# Shaping a nanobody against SdhE

The target is the FAD assembly factor SdhE from an Alphaproteobacteria bacterium.

Target sequence: MNTAHSEDVESRRKRLRFRSHYRGMKEMDLLMGSFAVSHIDEFGHEQLDFYEALLDADDLDVWSWITGKPAPNDFDTPVLQMIRDFKFYEHNN

Starting nanobody, numbered sequentially along the chain: QVQLVESGGGLVQVGGSLRLSCVVSGSVPSLLFMGWYRQAPGKRREMVADISNLGDTFYAGSVKGRFTISRDNAKKTSYLQMNNVKPEDTGVYYCRLDGSRAYWGQGTQVTVSS

A model of the two together, with the target as the first chain:
């Protein structure tokens, strides 16, 4: 990851929360937007590095990794596993 | 095919000003975030400024109050106004576009001299 920690962590959380809601793919908008609402406030810079890498990657690739295909090593992180385990439908009941 | 072309880099004296521009060409389905990153020699690339399609702006703490990001959606262009520059602002500045994936420019050198 190429982000230095000169950005305040609260500002970084807000910025990446915005990015999570604007993916351009309905399934990703719902999943990533809901995930960010639930989890991003607990992320420090290291988890935000992993998360930002996913937001930078191709949305179709990320969707495939979430829905069953293996992720490349650079993306096979604890944050990806948290997203795979996320049950946003239960939160939206 | 998407291309990002930075311009406006160069030499600038401490305390001076410089304006960087980044023009996006090619077919881009969405222009969600446009931003600027920089990399100094021997350091990791860092976020400098970011601006959403709604006009929300974000800055690294080291540049807040000195740099201003803006965008012109009709021209598919972002601007980084760099004021009161310091030696630590020296580095290669990369334009970034966020869509369904990240797109990067080739970078433009900014060198702050005393």
């Amino acid at each position: 990851m190429n982000t230095a920690h000169s950005e305040d962590v609260e500002s970084r959380r807000k910025r990446l929360r915005f990015r999570s809601h604007y993916r351009g793919m309905k399934e990703m908008d719902l999943l990533m937007g809901s995930f960010a609402v639930s989890h991003i406030d607990e992320f420090g810079h290291e988890q935000l590095d992993f998360y930002e890498a996913l937001l930078d990657a191709d949305d179709l690739d990320v969707w495939s990794w979430i829905t069953g295909k293996p992720a490349p090593n650079d993306f096979d992180t604890p944050v990806l596993q948290m997203i795979r385990d996320f049950k946003f439908y239960e939160h939206n009941n | 095919q998407v291309q990002l072309v930075e311009s406006g880099g160069g030499l600038v004296q401490v305390g001076g000003s410089l304006r960087l521009s980044c023009v996006v060409s090619g077919s881009v389905p969405s222009l969600l975030f446009m931003g600027w990153y920089r990399q100094a020699p021997g350091k990791r690339r860092e976020m400098v400024a970011d601006i959403s399609n709604l006009g929300d702006t974000f800055y690294a703490g080291s540049v807040k109050g000195r740099f201003t990001i803006s965008r012109d959606n009709a021209k598919k262009t972002s601007y980084l106004q760099m004021n009161n520059v310091k030696p630590e602002d020296t580095g290669v500045y990369y334009c970034r576009l966020d869509g369904s994936r990240a797109y990067w420019g080739q970078g433009t050198q900014v060198t702050v001299s005393s």

Nothing here is measured at the bench: every structure and every effect on binding is a computed prediction.

## The CDR loops and the target's Lys14 to Arg19 helix

In the binder's CDR2, Leu54 grazes target Tyr22, and Phe58 rests on target Lys14, Arg15 and Phe18. L54G+F58Y: keep or toss?

Either, since predicted binding is about the same, and the starting sequence remains the working design. Gly54 has no lasting contact, while Tyr58 keeps Lys14 and Arg15 but leaves Phe18. Both rings seem able to lie along the hydrocarbon stems of those basic side chains.

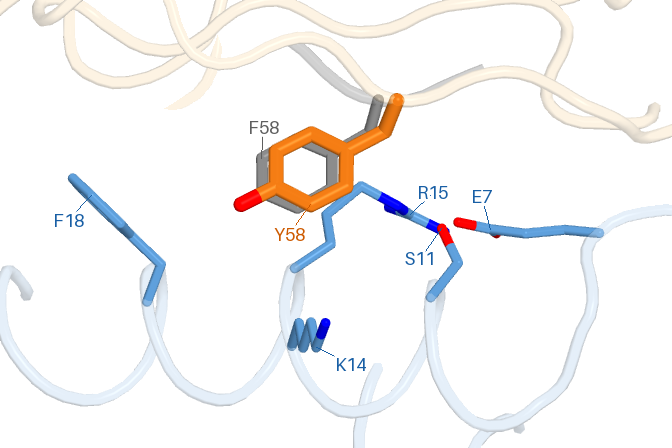
F58Y near target Lys14, Arg15 and Phe18, with the old side chain gray, the new one orange and target residues blue. These views use one predicted model apiece and draw its polar contacts as dashes; a bond that most other predictions lack is treated as absent in the text.

Binder Phe33, in CDR1, leans on target Phe18 and Arg19. Ala102, in CDR3, touches target Asp56 and shares a backbone hydrogen bond with it. What happens to affinity with F33M+A102I?

Predicted affinity rises, and this becomes the working design. Met33 adds target Arg15 to its neighbours, and Ile102 stays against Asp56 without the hydrogen bond. Salt bridges form from binder Asp56 to target Lys14 and from binder Arg101 to target Asp58, though contacts with target Tyr22, Arg23 and Glu52 are lost. Flexible methionine may fit the helix better than a ring, but either change could account for the gain.

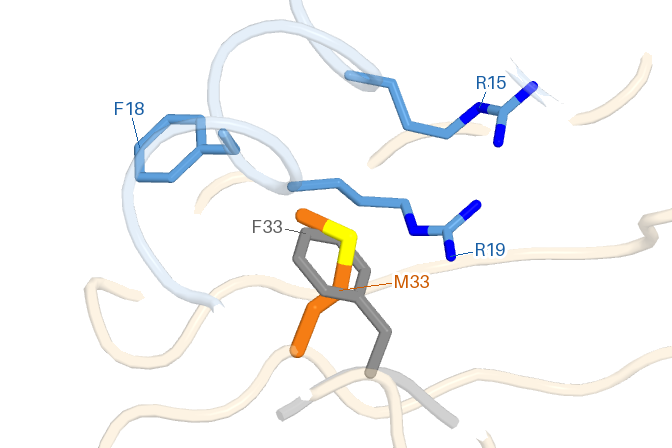
F33M beside target Arg15, Phe18 and Arg19.

Binder Leu54 now sits on target Phe18, and the backbone of Gly99, in CDR3, hydrogen-bonds to target Arg23. Would L54S+G99K bind better or worse than the working design?

Far worse, by prediction, and the variant cannot be placed reliably on the target. Serine may give up a hydrophobic contact, while lysine would bring positive charge toward an arginine.

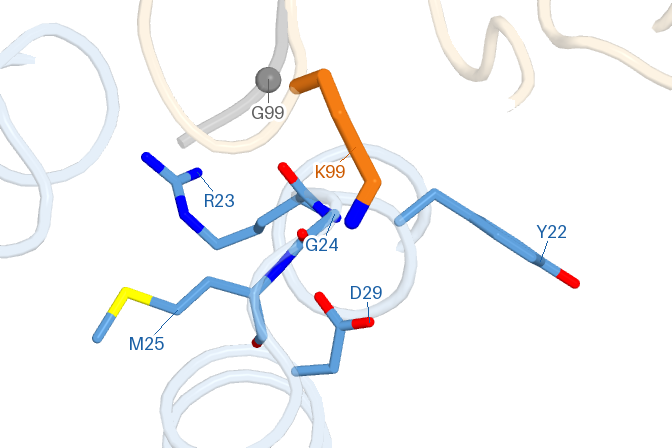
G99K laid onto the earlier pose, near target Tyr22, Arg23 and Gly24.

In CDR2, binder Asp56 pairs with target Lys14 and touches Phe18, while binder Phe58 covers both of those and Arg15. If D56Y+F58L were made, would binding suffer?

Yes, it is expected to. Leu58 keeps the same neighbours and Tyr56 meets target Phe18 and Tyr22, but the binder shifts and its Asp50 loses a salt bridge to target Arg15. The added aromatic contact apparently cannot repay the lost charge pairing at Lys14 and Arg15.

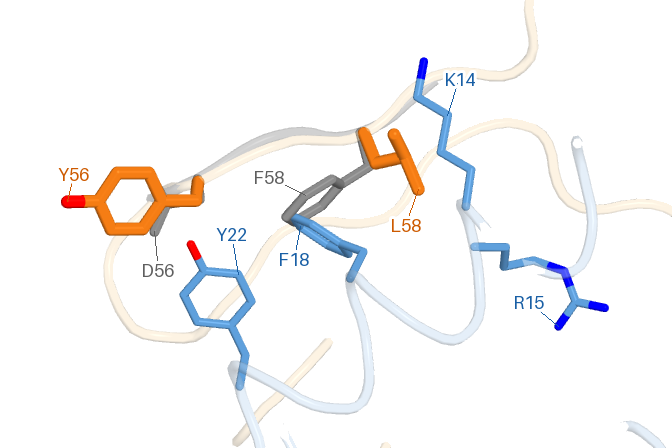
D56Y+F58L near target Lys14, Arg15, Phe18 and Tyr22, with the old binder laid onto the new pose.

## CDR3, CDR1 and the loop at target Tyr22

Binder Arg96 forms a salt bridge with target Asp56, close to the like charge of target Arg19. Binder Ser100 makes backbone hydrogen bonds with target Arg23 and Asp59. Before R96L+S100Y goes on an order sheet, does it hurt binding?

Yes, badly, in the prediction, and no trustworthy pose emerges. Leucine cannot replace the salt bridge, and tyrosine may crowd a close approach between backbones.

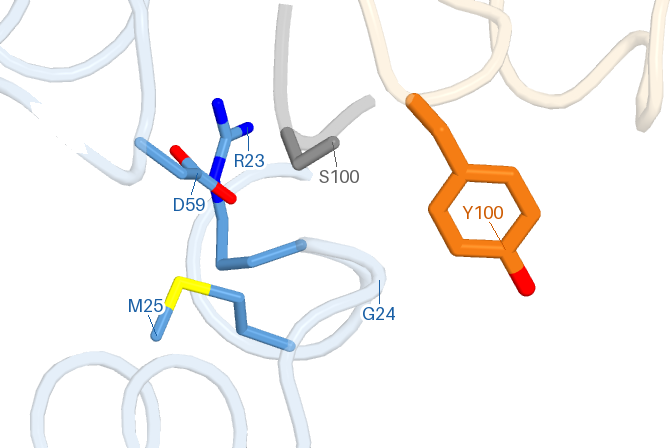
S100Y with target Arg23, Gly24, Met25 and Asp59.

Binder Leu32, in CDR1, only brushes target Tyr22, Arg23 and Gly24, while binder Gly99 has its backbone bond to Arg23. Keep or toss L32F+G99A?

Toss; modelled binding worsens. Phe32 finds no steady partner, Ala99 merely skims Arg23, and contacts with target Ser6, Glu7 and Lys14 are lost. The new ring seems to offer nothing in return for the missing backbone bond.

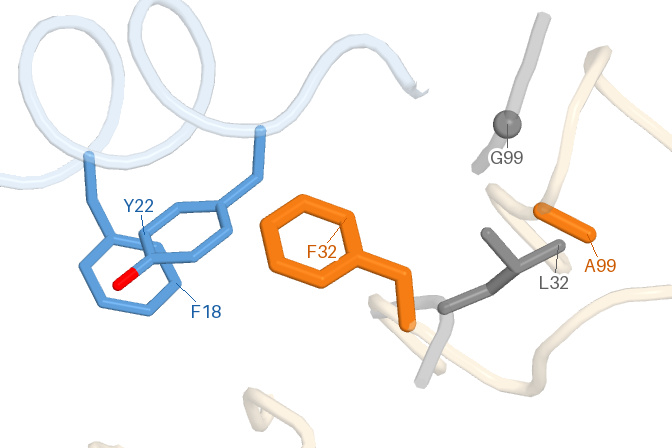
L32F+G99A near target Phe18 and Tyr22, with the old binder laid onto the new pose.

Binder Leu32 is therefore still at the fringe of the target loop, and Ser52, in CDR2, touches target Phe18. What does L32Y+S52N do to affinity?

Computed affinity rises, and both changes are carried forward. Tyr32 settles against target Phe18 and Tyr22, and Asn52 stays on Phe18, although binder Gly99 loses its backbone bond. Aromatic packing is a plausible reason. Phenylalanine did not achieve it, so the hydroxyl or the accompanying change may matter.

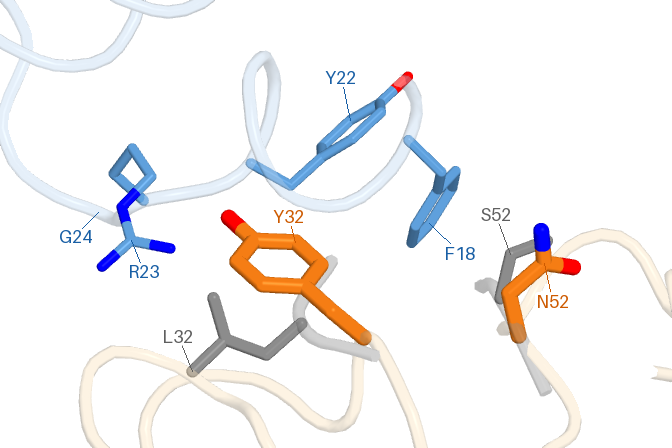
L32Y+S52N beside target Phe18, Tyr22, Arg23 and Gly24.

## The target's basic side chains and aromatic patch

Binder Asp50 makes a salt bridge with target Arg15, and binder Phe58 lies across Lys14 and Arg15. Would D50N+F58D bind better or worse?

Much worse, the model predicts, with no dependable pose. An acid at position 58 might look suited to basic neighbours, but it apparently cannot make up for losing both the existing charge pair and the ring.

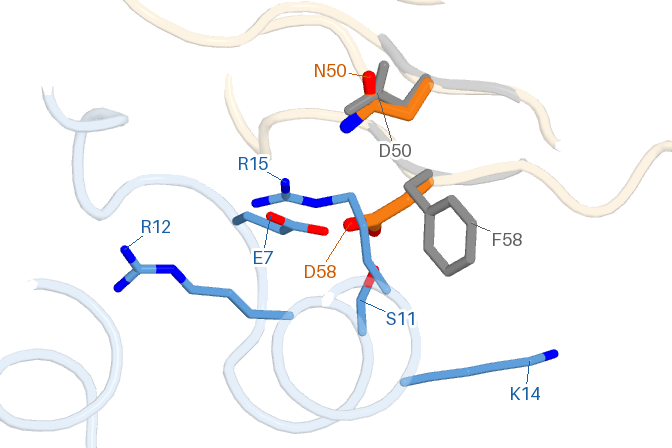
D50N+F58D laid onto the earlier pose, near target Glu7, Lys14 and Arg15.

Binder Asn52 touches target Phe18, and Asp98, in CDR3, pairs with target Arg19. Would binding suffer with N52T+D98E?

No, it is predicted to hold steady, and the working design stays as it is. Thr52 keeps Phe18, and the longer Glu98 bridges to target Arg23 as well as Arg19. That gain may be offset as binder Leu54 leaves Phe18 and binder Asp56 loses its bridge to Lys14.

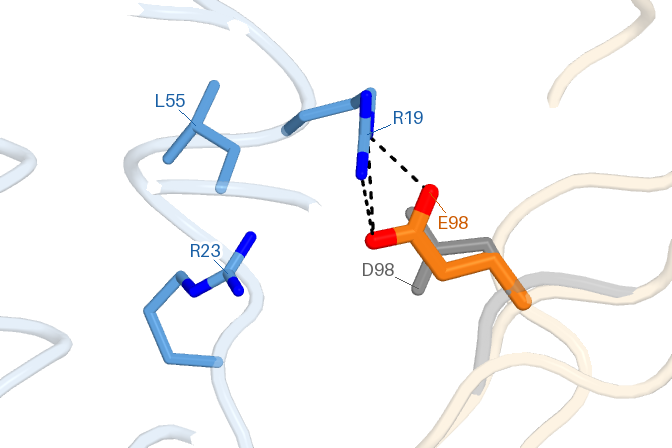
D98E with target Arg19, Arg23 and Leu55.

Binder Tyr32 rests on target Phe18 and Tyr22, and binder Asp56 pairs with target Lys14. Before we order Y32H+D56S, does it hurt?

Yes, predicted binding suffers. His32 only grazes target Tyr22 and Gly24, and Ser56 hardly reaches Phe18. The pose shifts and binder Asp50 parts from target Arg15, as it did with D56Y+F58L, which suggests that the Lys14 bridge helps hold CDR2 in place.

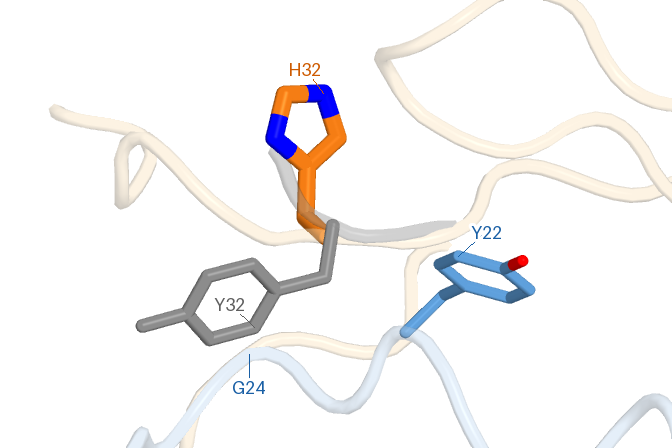
Y32H near target Tyr22 and Gly24, with the old binder laid onto the new pose.

Binder Asn52 sits against target Phe18, and binder Ile102 against target Asp56. N52Y+I102L: keep or toss?

Toss; computed binding worsens sharply. Leu102 keeps its neighbour, and Tyr52 touches Phe18 and target Tyr22, even hydrogen-bonding to the latter. Yet binder Tyr32, Met33 and Leu54 all lose Phe18, so the large ring probably wins its contacts at their expense.

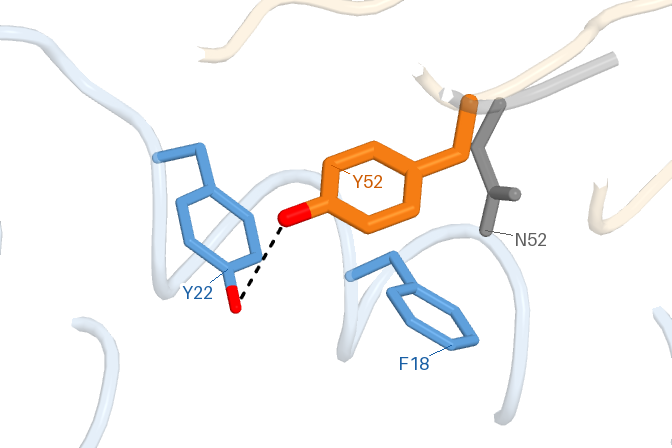
N52Y beside target Phe18 and Tyr22.

## The binder's CDR1 and position 99

Binder Tyr32 lies on target Phe18 and Tyr22, while binder Gly99 now just brushes Tyr22 and Arg23. Where does affinity go with Y32R+G99E?

It falls steeply in the model. The binder shifts, Arg32 hydrogen-bonds to the backbone of target Arg23, and Glu99 finds no stable partner. Lost aromatic packing is a likely cost, with no salt bridge from the new acid to offset it.

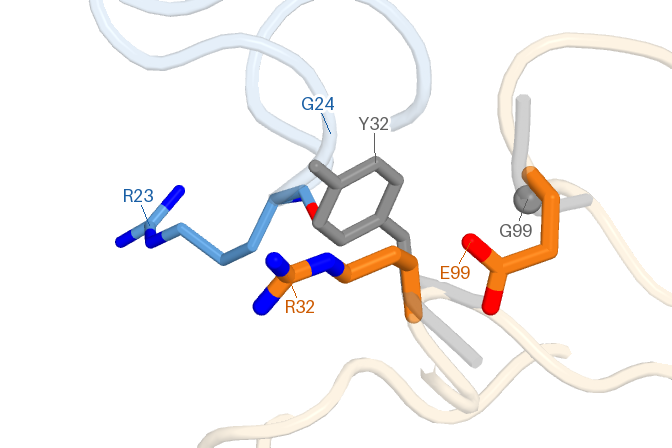
Y32R+G99E near target Arg23 and Gly24, with the old binder laid onto the new pose.

Binder Ser30, in CDR1, has no steady contact, and Gly99 has only its light touch on the target loop. Would S30N+G99S bind better or worse?

Better, by prediction, and it becomes the working design. Asn30 still has no lasting partner, and Ser99 only skims target Arg23. The contacts do not explain this gain.

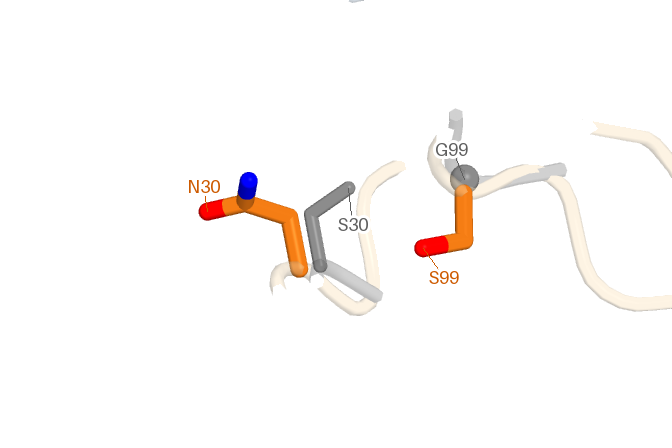
S30N+G99S, with no target residue close enough to be drawn.

Binder Tyr32 still covers target Phe18 and Tyr22, with binder Ser99 at the edge of Arg23. If Y32S+S99T were made, would binding suffer?

Yes, a large loss is predicted. Ser32 scarcely reaches either ring, and Thr99 only brushes target Tyr22 and Arg23. Serine is probably too short to fill the space that tyrosine leaves.

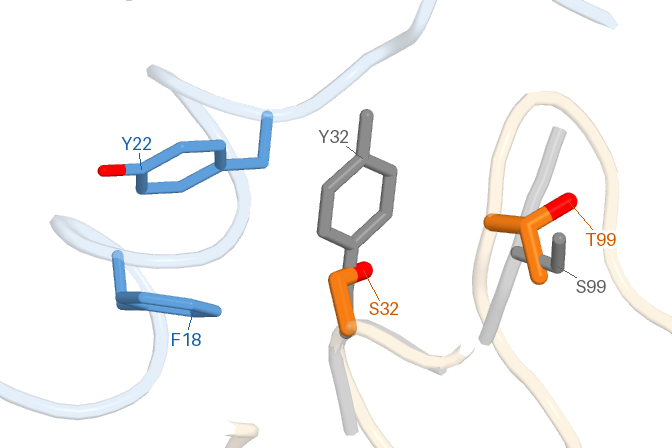
Y32S+S99T with target Phe18 and Tyr22.

## The salt bridges of CDR2 and CDR3

Binder Asp50 pairs with target Arg15, and binder Arg96 with target Asp56. Suppose D50Y+R96S is up for ordering: does it hurt binding?

Yes, modelled binding suffers greatly, and no convincing pose is found. Neither replacement carries a charge, so the lost salt bridges are the likely cause, though their shares cannot be separated.

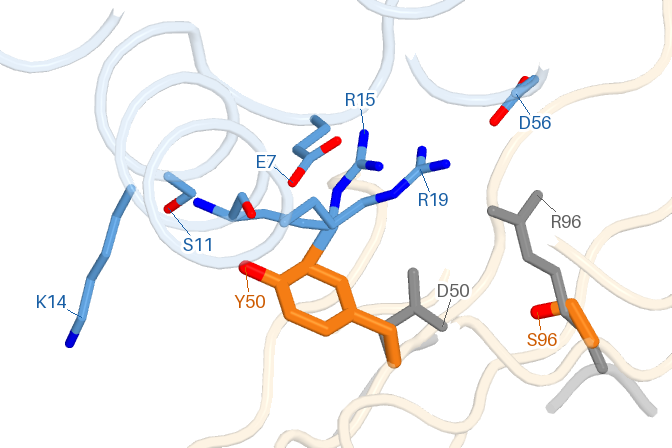
D50Y+R96S with target Lys14, Arg15, Arg19 and Asp56.

Binder Pro29, in CDR1, makes no lasting contact, and binder Asp98 pairs with target Arg19. Is P29S+D98E one to keep or toss?

Either; predicted binding is essentially unaffected, and the working design stands. Ser29 gains no partner, and Glu98 again reaches target Arg19 and Arg23. An extra salt bridge may bring little when a longer, more flexible side chain must be held still to make it.

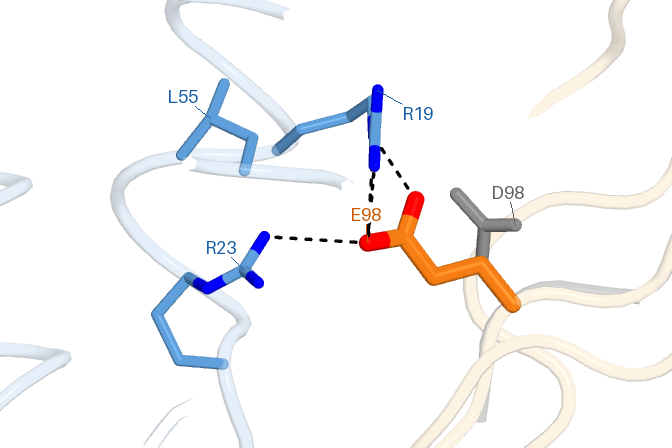
D98E beside target Arg19, Arg23 and Leu55.

Binder Arg96 bridges to target Asp56 but lies near target Arg19, the partner of binder Asp98. What happens to affinity with R96D+D98E?

Predicted affinity plunges, leaving no reliable pose. Because D98E is tolerated in other pairings, suspicion falls on R96D. Any relief from repulsion by Arg19 seems outweighed by setting an acid opposite target Asp56.

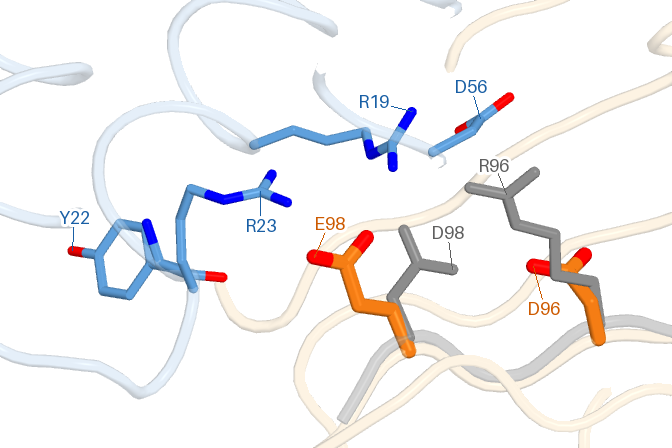
R96D+D98E laid onto the earlier pose, near target Arg19, Arg23 and Asp56.

## Around target Tyr22 and Gly24

Binder Tyr32 rests against target Phe18 and Tyr22, and binder Ser99 grazes target Arg23. Would Y32N+S99Y bind better or worse than the working design?

Worse, according to the model. Asn32 still touches both rings, Tyr99 lies against target Gly24 and hydrogen-bonds to its backbone, and further contacts form with target Arg19 and Arg23. These contacts do not explain the loss, though a small amide may cover the rings less well than tyrosine.

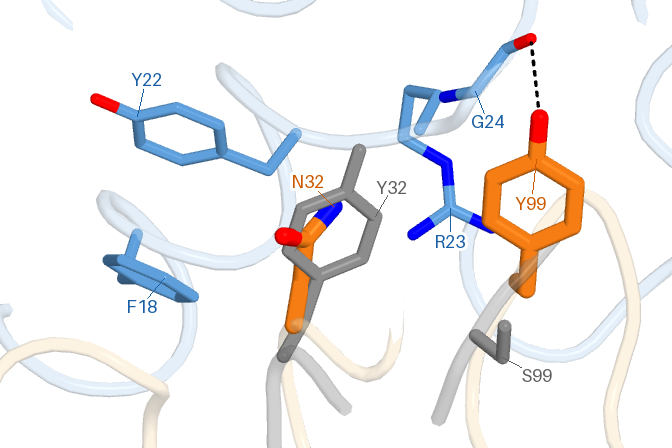
Y32N+S99Y with target Phe18, Tyr22, Arg23 and Gly24.

## The whole interface

The best design carries S30N+L32Y+F33M+S52N+G99S+A102I. It is predicted to bind far better than the start, with moderate confidence in the modelled interface.

Final sequence: QVQLVESGGGLVQVGGSLRLSCVVSGSVPNLYMMGWYRQAPGKRREMVADINNLGDTFYAGSVKGRFTISRDNAKKTSYLQMNNVKPEDTGVYYCRLDSSRIYWGQGTQVTVSS

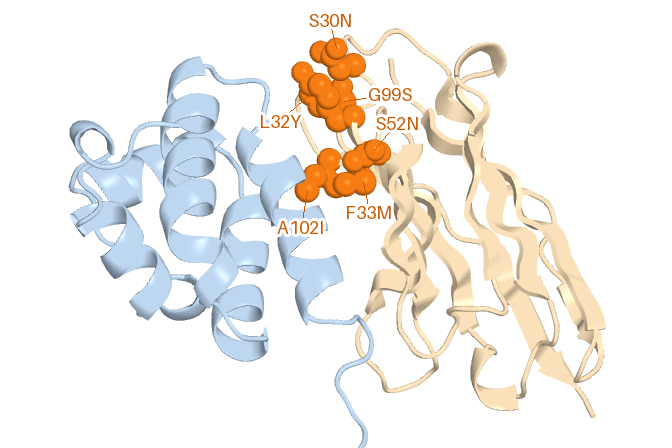
The final complex, with the target pale blue, the binder pale orange and side chains that differ from the start as orange spheres.

So what does SdhE want from a binder? The predictions favor matched charges: acids at binder positions 50, 56 and 98 facing target Arg15, Lys14 and Arg19 respectively, and binder Arg96 facing target Asp56, with binder Ile102 alongside. Either acid serves at position 98.

They also favor binder Tyr32 across target Phe18 and Tyr22, with binder Met33, Leu54 and a compact residue at 52 sharing Phe18, and an aromatic ring at 58 over target Lys14 and Arg15. Binder Asn30 and Ser99 are favored together, for reasons the contacts leave open.

The changes to avoid, on these predictions, are those that remove or reverse the paired charges, replace Tyr32, or put bulk at position 52 or 99. Because the changes come in pairs, each warning about a single position remains an inference.